Designing a minibinder against leucine--tRNA ligase

A mostly helical surface rich in leucine, isoleucine, methionine and phenylalanine poses a problem of fit: a binder must cover these greasy side chains without crowding them, while satisfying the polar groups scattered among them. Here that surface belongs to leucine--tRNA ligase from Bacillota, the enzyme that attaches leucine to its tRNA. Every structure and effect described below comes from computational prediction, not from measurement.

Target sequence: MFIDDDDKLRDHITTVNDHKLDKIYNETVKKVTDDYEGLRFNTAISQMMIFINEAYKAENLPVEYVEGFIKLLNPIAPHMTEELWSYLHKDESVTYAAWPTFDESALVEDEIEIVLQVNGKVRGRLTIPADADRDKMTELALADEAVQKQLDGGQPKKVIAVPGKLVNVVL

Starting binder, 73 residues: DKKIVVLLAIALADAAITRRLLQAAEKGGDDSFESFSSKQRRLYRRFYREFRRFEKTGDPEKIYKIIQEVALQ

Predicted structure:
Amino acid sequence: MFIDDDDKLRDHITTVNDHKLDKIYNETVKKVTDDYEGLRFNTAISQMMIFINEAYKAENLPVEYVEGFIKLLNPIAPHMTEELWSYLHKDESVTYAAWPTFDESALVEDEIEIVLQVNGKVRGRLTIPADADRDKMTELALADEAVQKQLDGGQPKKVIAVPGKLVNVVL
Amino acid sequence: DKKIVVLLAIALADAAITRRLLQAAEKGGDDSFESFSSKQRRLYRRFYREFRRFEKTGDPEKIYKIIQEVALQ
Repeated sequence: MFIDDDDKLRDHITTVNDHKLDKIYNETVKKVTDDYEGLRFNTAISQMMIFINEAYKAENLPVEYVEGFIKLLNPIAPHMTEELWSYLHKDESVTYAAWPTFDESALVEDEIEIVLQVNGKVRGRLTIPADADRDKMTELALADEAVQKQLDGGQPKKVIAVPGKLVNVVL
Repeated sequence: DKKIVVLLAIALADAAITRRLLQAAEKGGDDSFESFSSKQRRLYRRFYREFRRFEKTGDPEKIYKIIQEVALQ
């Protein structure tokens, strides 16, 4: 009824998982499950909307995440989720499907954003590996165009790297 | 096209509205649509109107913007 053109499914929903939604999906399963157990339905709905927004923006939406999300939504939207479940050619009611599990290892960040400062003033932000040590942070910060512009060909007096947070380049 | 993800978003927005009605009833309030503020009533009426349009056209543009407003209340 709501979906009558298979070409639309091929544009976005994939059987191949590019893993770009892994963290938000697993966070959503965990958070919604916890919220339902605590009868915190408003925060569960908010979390599910966060997932939906990421799924809407994503180039690829793994079908396994669509199925898991339908299960999370089913207790508060039983009619529409049963209809969508049947559209995915499922032979059984979503009510009988196993509740989704989450992978705790997917909840860790591979990269982090740090702040770049020159003489204590914010000049930019940089995305770096989460496990970057101070030497790596310093190297990446000094390679940044905004930082190099402030150096104007000079050398810093010192570089202060705070792991996971910032690099301050002192002129 | 992103028809499935829009339908999931619609289902979530409808569930949010239903939950808010049930919360009003639990506090001894009226569980009718009239228990909402005038601002909420305008938004929710717009949501259901655009949902019916989406069912006919498949065009997600207007409904998706309204879903954001509904879900964030």

The binder lays helix 1 along the site, with helix 3 alongside and a smaller contribution from helix 2. Mutations are always in the binder, and each variant is compared with the baseline, the best design so far.

1. Q68R replaces a glutamine in binder helix 3 that hydrogen bonds to target Asn53. Computed binding goes down sharply, and the starting design stays as the baseline. The model cannot place the variant reliably, so there are no new contacts to interpret. A longer, charged side chain may be hard to accommodate among its present neighbors, though that need not hold in other surroundings.

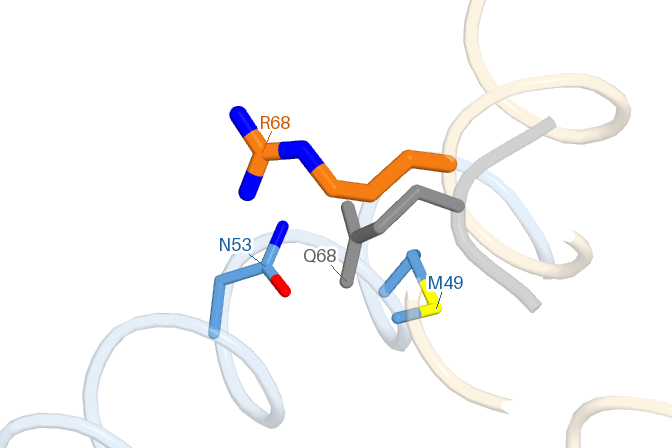
Q68R near target Met49 and Asn53, with the variant laid onto the earlier design's pose; in the close-ups the old side chain is gray, the new one orange and target residues blue. Throughout, dashed lines are the polar contacts of just the one model drawn; the text counts only contacts that most of the models share.

2. A11T alters a helix 1 alanine that rests against target Met80. Predicted affinity is essentially unchanged, and the mutation is not kept. Threonine retains Met80 and also reaches target Leu73, while binder Lys3 and Val6 lose their contacts with target Lys8 and Tyr56, respectively. There seems to be room for a slightly larger side chain, with no net benefit.

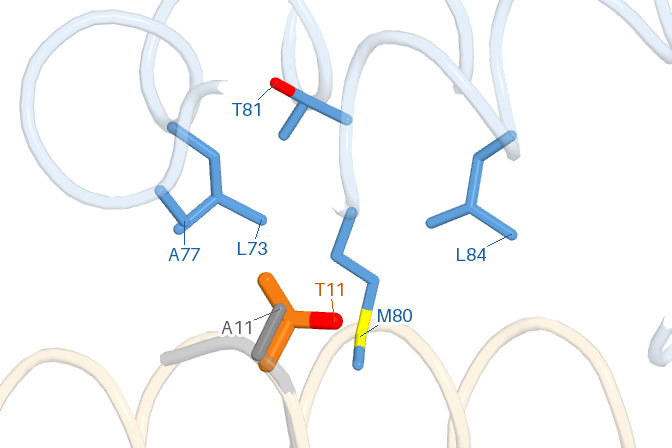
A11T with target Leu73, Ala77, Met80, Thr81 and Leu84.

3. K2H+E34D changes two loop residues. Binder Lys2 lies against target His12 and Tyr56 and hydrogen bonds to the Tyr56 backbone, whereas Glu34 has no lasting contact with the target. The pair is predicted to destabilize the complex severely and is discarded. No dependable binding geometry emerges. Histidine may lack the reach for lysine's hydrogen bond, but an effect of Asp34 on the binder itself cannot be excluded.

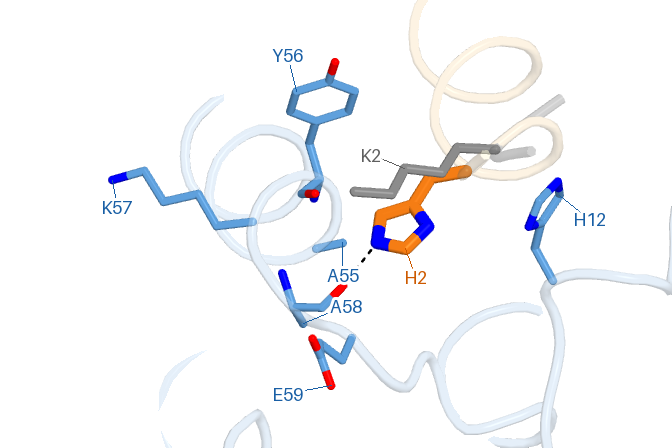
K2H beside target His12 and the stretch from Ala55 to Glu59.

4. A11F+R19L mutates two helix 1 residues, the alanine on target Met80 and the arginine on target Phe41. Predicted binding is much weaker, so the baseline stands. Phe11 touches target Met80 and Leu84, and Leu19 still meets Phe41. Binder Ile4 gains Leu84 as Leu7 loses it, and Lys2 slips off target His12. The ring may nudge the start of the helix out of place where threonine fit, although R19L could equally be responsible.

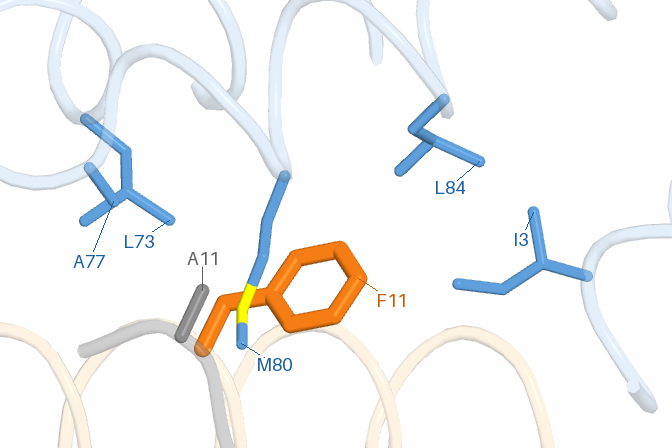
A11F among target Ile3, Leu73, Ala77, Met80 and Leu84.

5. L8I+A15I puts two isoleucines into helix 1. Binder Leu8 sits against target Ile52, Phe69 and Leu84, and Ala15 against target Ile76. This variant is expected to reduce affinity greatly and is dropped. Its position on the target is uncertain. Isoleucine branches at the beta carbon, adding bulk next to the backbone, which could obstruct close packing at either position.

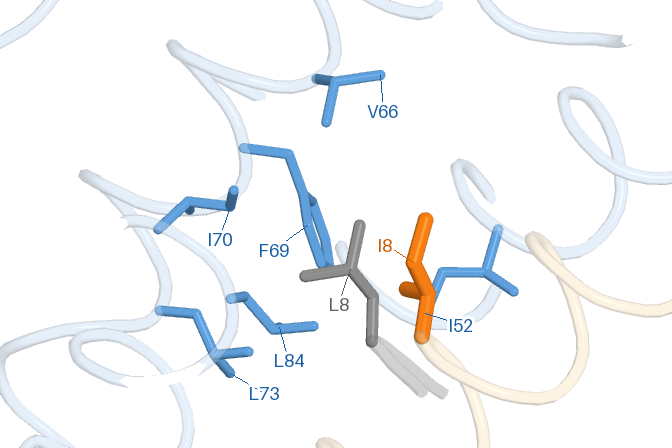
L8I surrounded by target Ile52, Val66, Phe69, Ile70, Leu73 and Leu84.

6. L7A+A9K shortens one helix 1 side chain and lengthens another. Binder Leu7 contacts target Phe2, Ile3 and Leu84, while Ala9 only grazes target Ile52. Predicted affinity decreases steeply, and neither mutation is retained. The prediction settles on no clear arrangement. Alanine would give up nonpolar contact and lysine would bring a charge near a greasy residue; either could account for the loss.

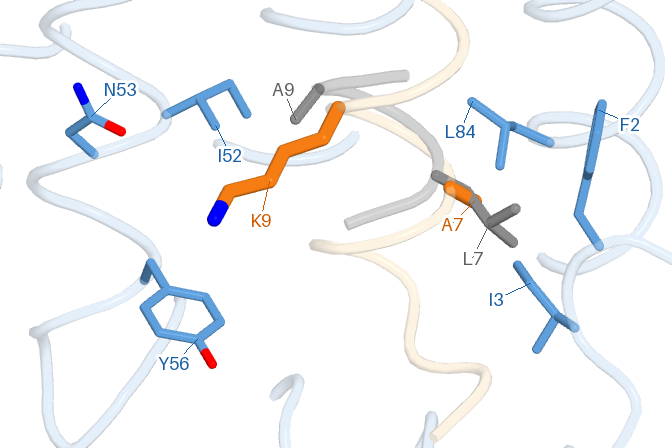
L7A+A9K with target Phe2, Ile3, Ile52, Asn53, Tyr56 and Leu84.

7. I67L swaps a helix 3 isoleucine, which leans on target Met49, for its isomer. Computed binding falls a long way, leaving the baseline as it was. Leu67 hardly reaches Met49. Contact with target Ile52 passes from binder Leu8 and Tyr64 to Ala9 and Leu12, and Val6 leaves target Tyr56. Since the isomers are similarly hydrophobic, shape probably matters here, perhaps by setting how helices 1 and 3 sit together.

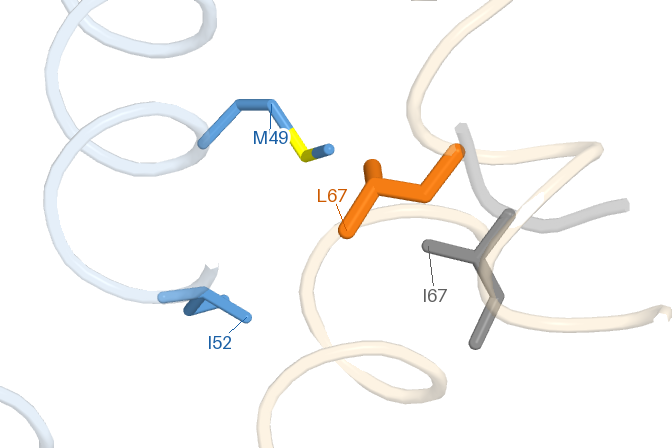
I67L next to target Met49 and Ile52.

8. L72F enlarges a leucine near the end of helix 3 that makes no consistent target contact. Predicted binding is stronger, and this variant becomes the baseline. The ring packs against target Ser46, Met49 and Ile50. Binder Tyr64 also gains Met49, though Val6 loses target Tyr56. Phenylalanine probably spans a gap that leucine cannot, covering more nonpolar surface at the edge of the interface.

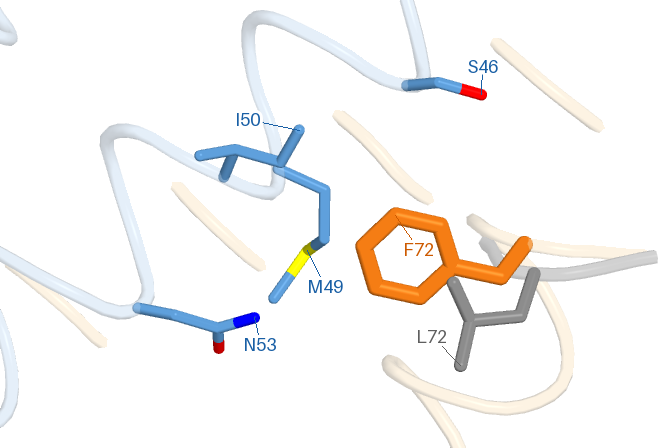
L72F with target Ser46, Met49, Ile50 and Asn53.

9. A15Q, made on the baseline carrying Phe72, replaces the helix 1 alanine facing target Ile76. A large drop in computed binding follows, and alanine stays. The variant has no trustworthy placement on the target. Together with the earlier variant containing A15I, this suggests that the helix passes too close to the target here for a bigger side chain, whether polar or nonpolar.

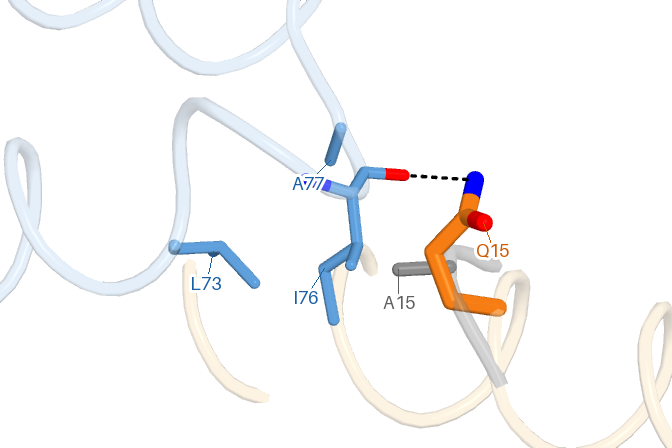
A15Q facing target Leu73, Ile76 and Ala77.

10. L8M+R19Y changes two helix 1 residues. In the current baseline, binder Leu8 touches target Phe69 and Leu84, and Arg19 touches target Phe41 and Ile76. The combination is predicted to stabilize the complex, and both mutations join Phe72 in the baseline. Met8 contacts target Ile52 and Phe69, Tyr19 lies on target Phe41 and Asn42, and binder Arg20 gains a hydrogen bond to Asn42. Flexible methionine may fit the pocket better, and tyrosine offers Phe41 an aromatic partner, but their contributions cannot be separated.

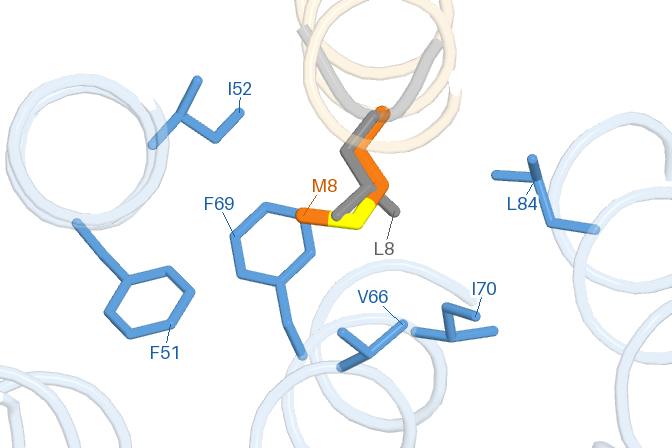
L8M among target Phe51, Ile52, Val66, Phe69, Ile70 and Leu84.

11. K2H+Q68R revisits two polar contacts on the new baseline: binder Lys2 with target His12 and the Tyr56 backbone, and binder Gln68 with target Asn53. Predicted affinity decreases drastically, and the pair is set aside. The model finds no convincing complex. Both variants containing His2 fare poorly, which hints that the lysine matters, but neither tests K2H alone.

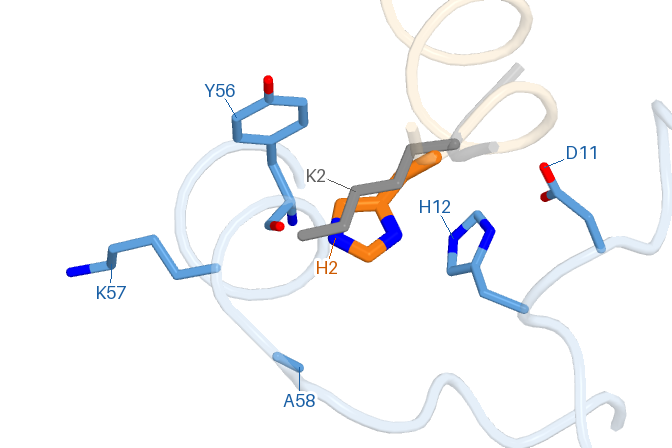
K2H near target Asp11, His12, Tyr56, Lys57 and Ala58.

12. L7R introduces a charge in helix 1 where leucine now contacts target Phe2 and Leu84. Computed binding stays about level, so the baseline keeps leucine. Arg7 holds on to Leu84 and trades Phe2 for target Leu9. This position is probably exposed enough for arginine's hydrocarbon stem to pack while its charged tip remains in water.

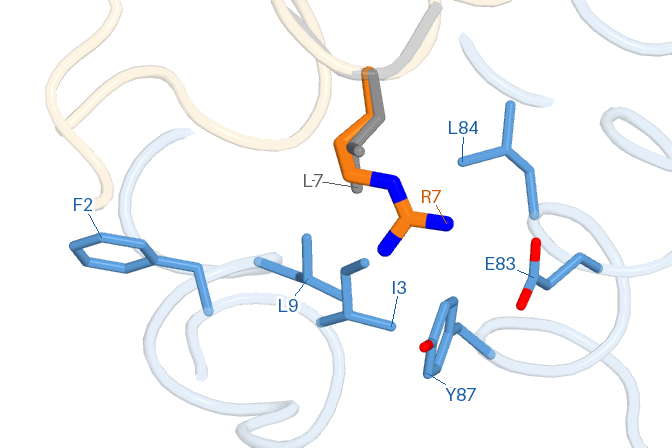
L7R with target Phe2, Ile3, Leu9, Glu83, Leu84 and Tyr87.

13. L7Y+T57F replaces the same leucine, on target Phe2 and Leu84, along with a helix 2 threonine that has no persistent target contact. Predicted binding is neither clearly stronger nor weaker, and the baseline is unchanged. Tyr7 packs against target Phe2 and Ile3 and hydrogen bonds to the Phe2 backbone. Binder Val5 picks up target Ala55, while Phe57 stays clear of the interface. The new hydrogen bond may merely offset the lost Leu84 contact.

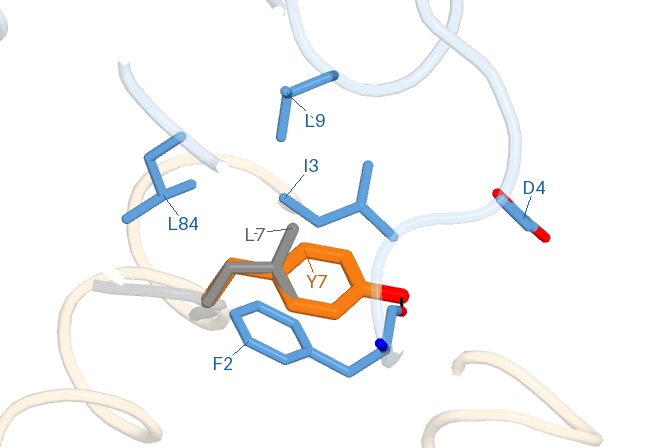
L7Y beside target Phe2, Ile3, Asp4, Leu9 and Leu84.

14. Y64M+Q68R alters both helix 3 residues that hydrogen bond to target Asn53; binder Tyr64 also covers target Met49, Ile52 and Tyr56. There is little change in predicted affinity, and the variant is not adopted. Met64 keeps only Tyr56, Arg68 hydrogen bonds to Asn53, and binder Val5 gains target Ala55. Arginine can therefore be accommodated at 68, despite the two earlier losses. Removing the tyrosine ring may give it room, although the contacts do not establish this.

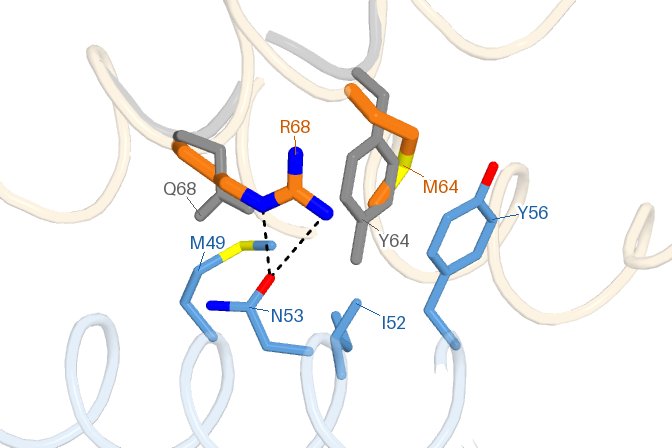
Y64M+Q68R with target Met49, Ile52, Asn53 and Tyr56.

15. M8V shortens the helix 1 methionine that contacts target Ile52 and Phe69. It is expected to reduce affinity substantially, so methionine remains. No reliable bound structure is obtained. Valine is probably too short to fill the pocket, and it shares the beta branch of the isoleucine tried here earlier, a feature that both leucine and methionine lack.

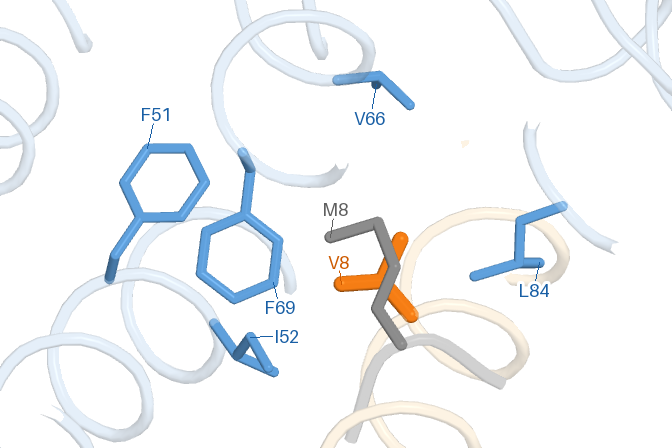
M8V among target Phe51, Ile52, Val66, Phe69 and Leu84.

16. D1E+A16R changes the binder's first residue, which just brushes target Arg10 and Asp11, and a helix 1 alanine resting on target Ile45. Computed binding goes down markedly, and the baseline is retained. Glu1 remains marginal, near target Asp11 and Ile13. Arg16 keeps Ile45 and hydrogen bonds to target Asn42 and Ser46. However, binder Lys2 loses its hydrogen bond to the target Tyr56 backbone, Leu7 loses target Phe2, and Ala9 loses target Ile52. Arginine may lever the helix out of position, though D1E could also disturb that end.

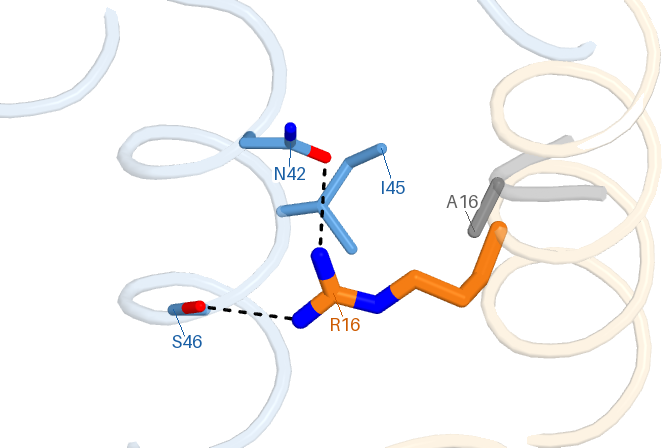
A16R with target Asn42, Ile45 and Ser46.

The best design overall is variant 10, which carries L8M+R19Y+L72F and has stronger predicted binding than the starting design, with a confidently modelled interface.

Final binder: DKKIVVLMAIALADAAITYRLLQAAEKGGDDSFESFSSKQRRLYRRFYREFRRFEKTGDPEKIYKIIQEVAFQ

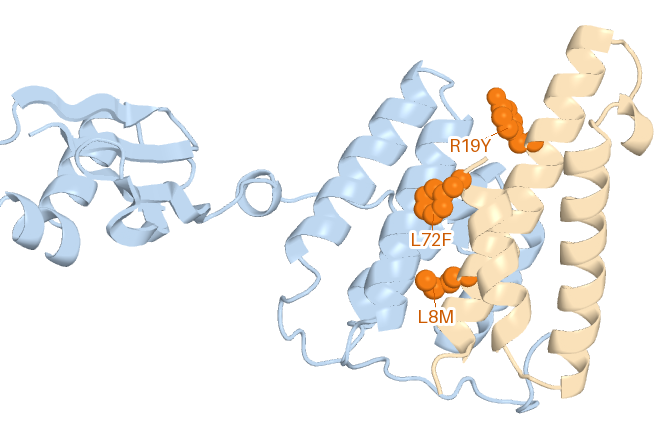
The whole final complex, with the target pale blue, the binder pale orange and side chains that differ from the start as orange spheres.

For this target, the predictions favor a closely fitted nonpolar face on binder helix 1. Position 8 suits a long side chain without a beta branch, such as methionine, against target Ile52 and Phe69. Binder Leu12, never varied, covers target Ile45, Met48, Met49, Ile52 and Leu73. Small residues appear best at 15, opposite target Ile76, and probably at 11 and 16, opposite target Met80 and Ile45. Position 7 is more permissive, accepting leucine, arginine or tyrosine.

Around this core, the predictions favor binder Ile67 on target Met49 and aromatic rings at the edges: Phe72 on target Ser46, Met49 and Ile50, and Tyr19 on target Phe41, the latter supported only in combination with Met8. Polar contacts in the best design include binder Lys2 to the target Tyr56 backbone, Arg20 to target Asn42, and Tyr64 and Gln68 to target Asn53.

The predictions argue against valine at 8, leucine at 67, bulk at 15, and arginine at 68 while Tyr64 is present. Evidence from paired mutations also advises caution with histidine at 2 and large residues at 11 or 16. An added hydrogen bond is no guarantee of higher predicted affinity, especially when packing is lost elsewhere.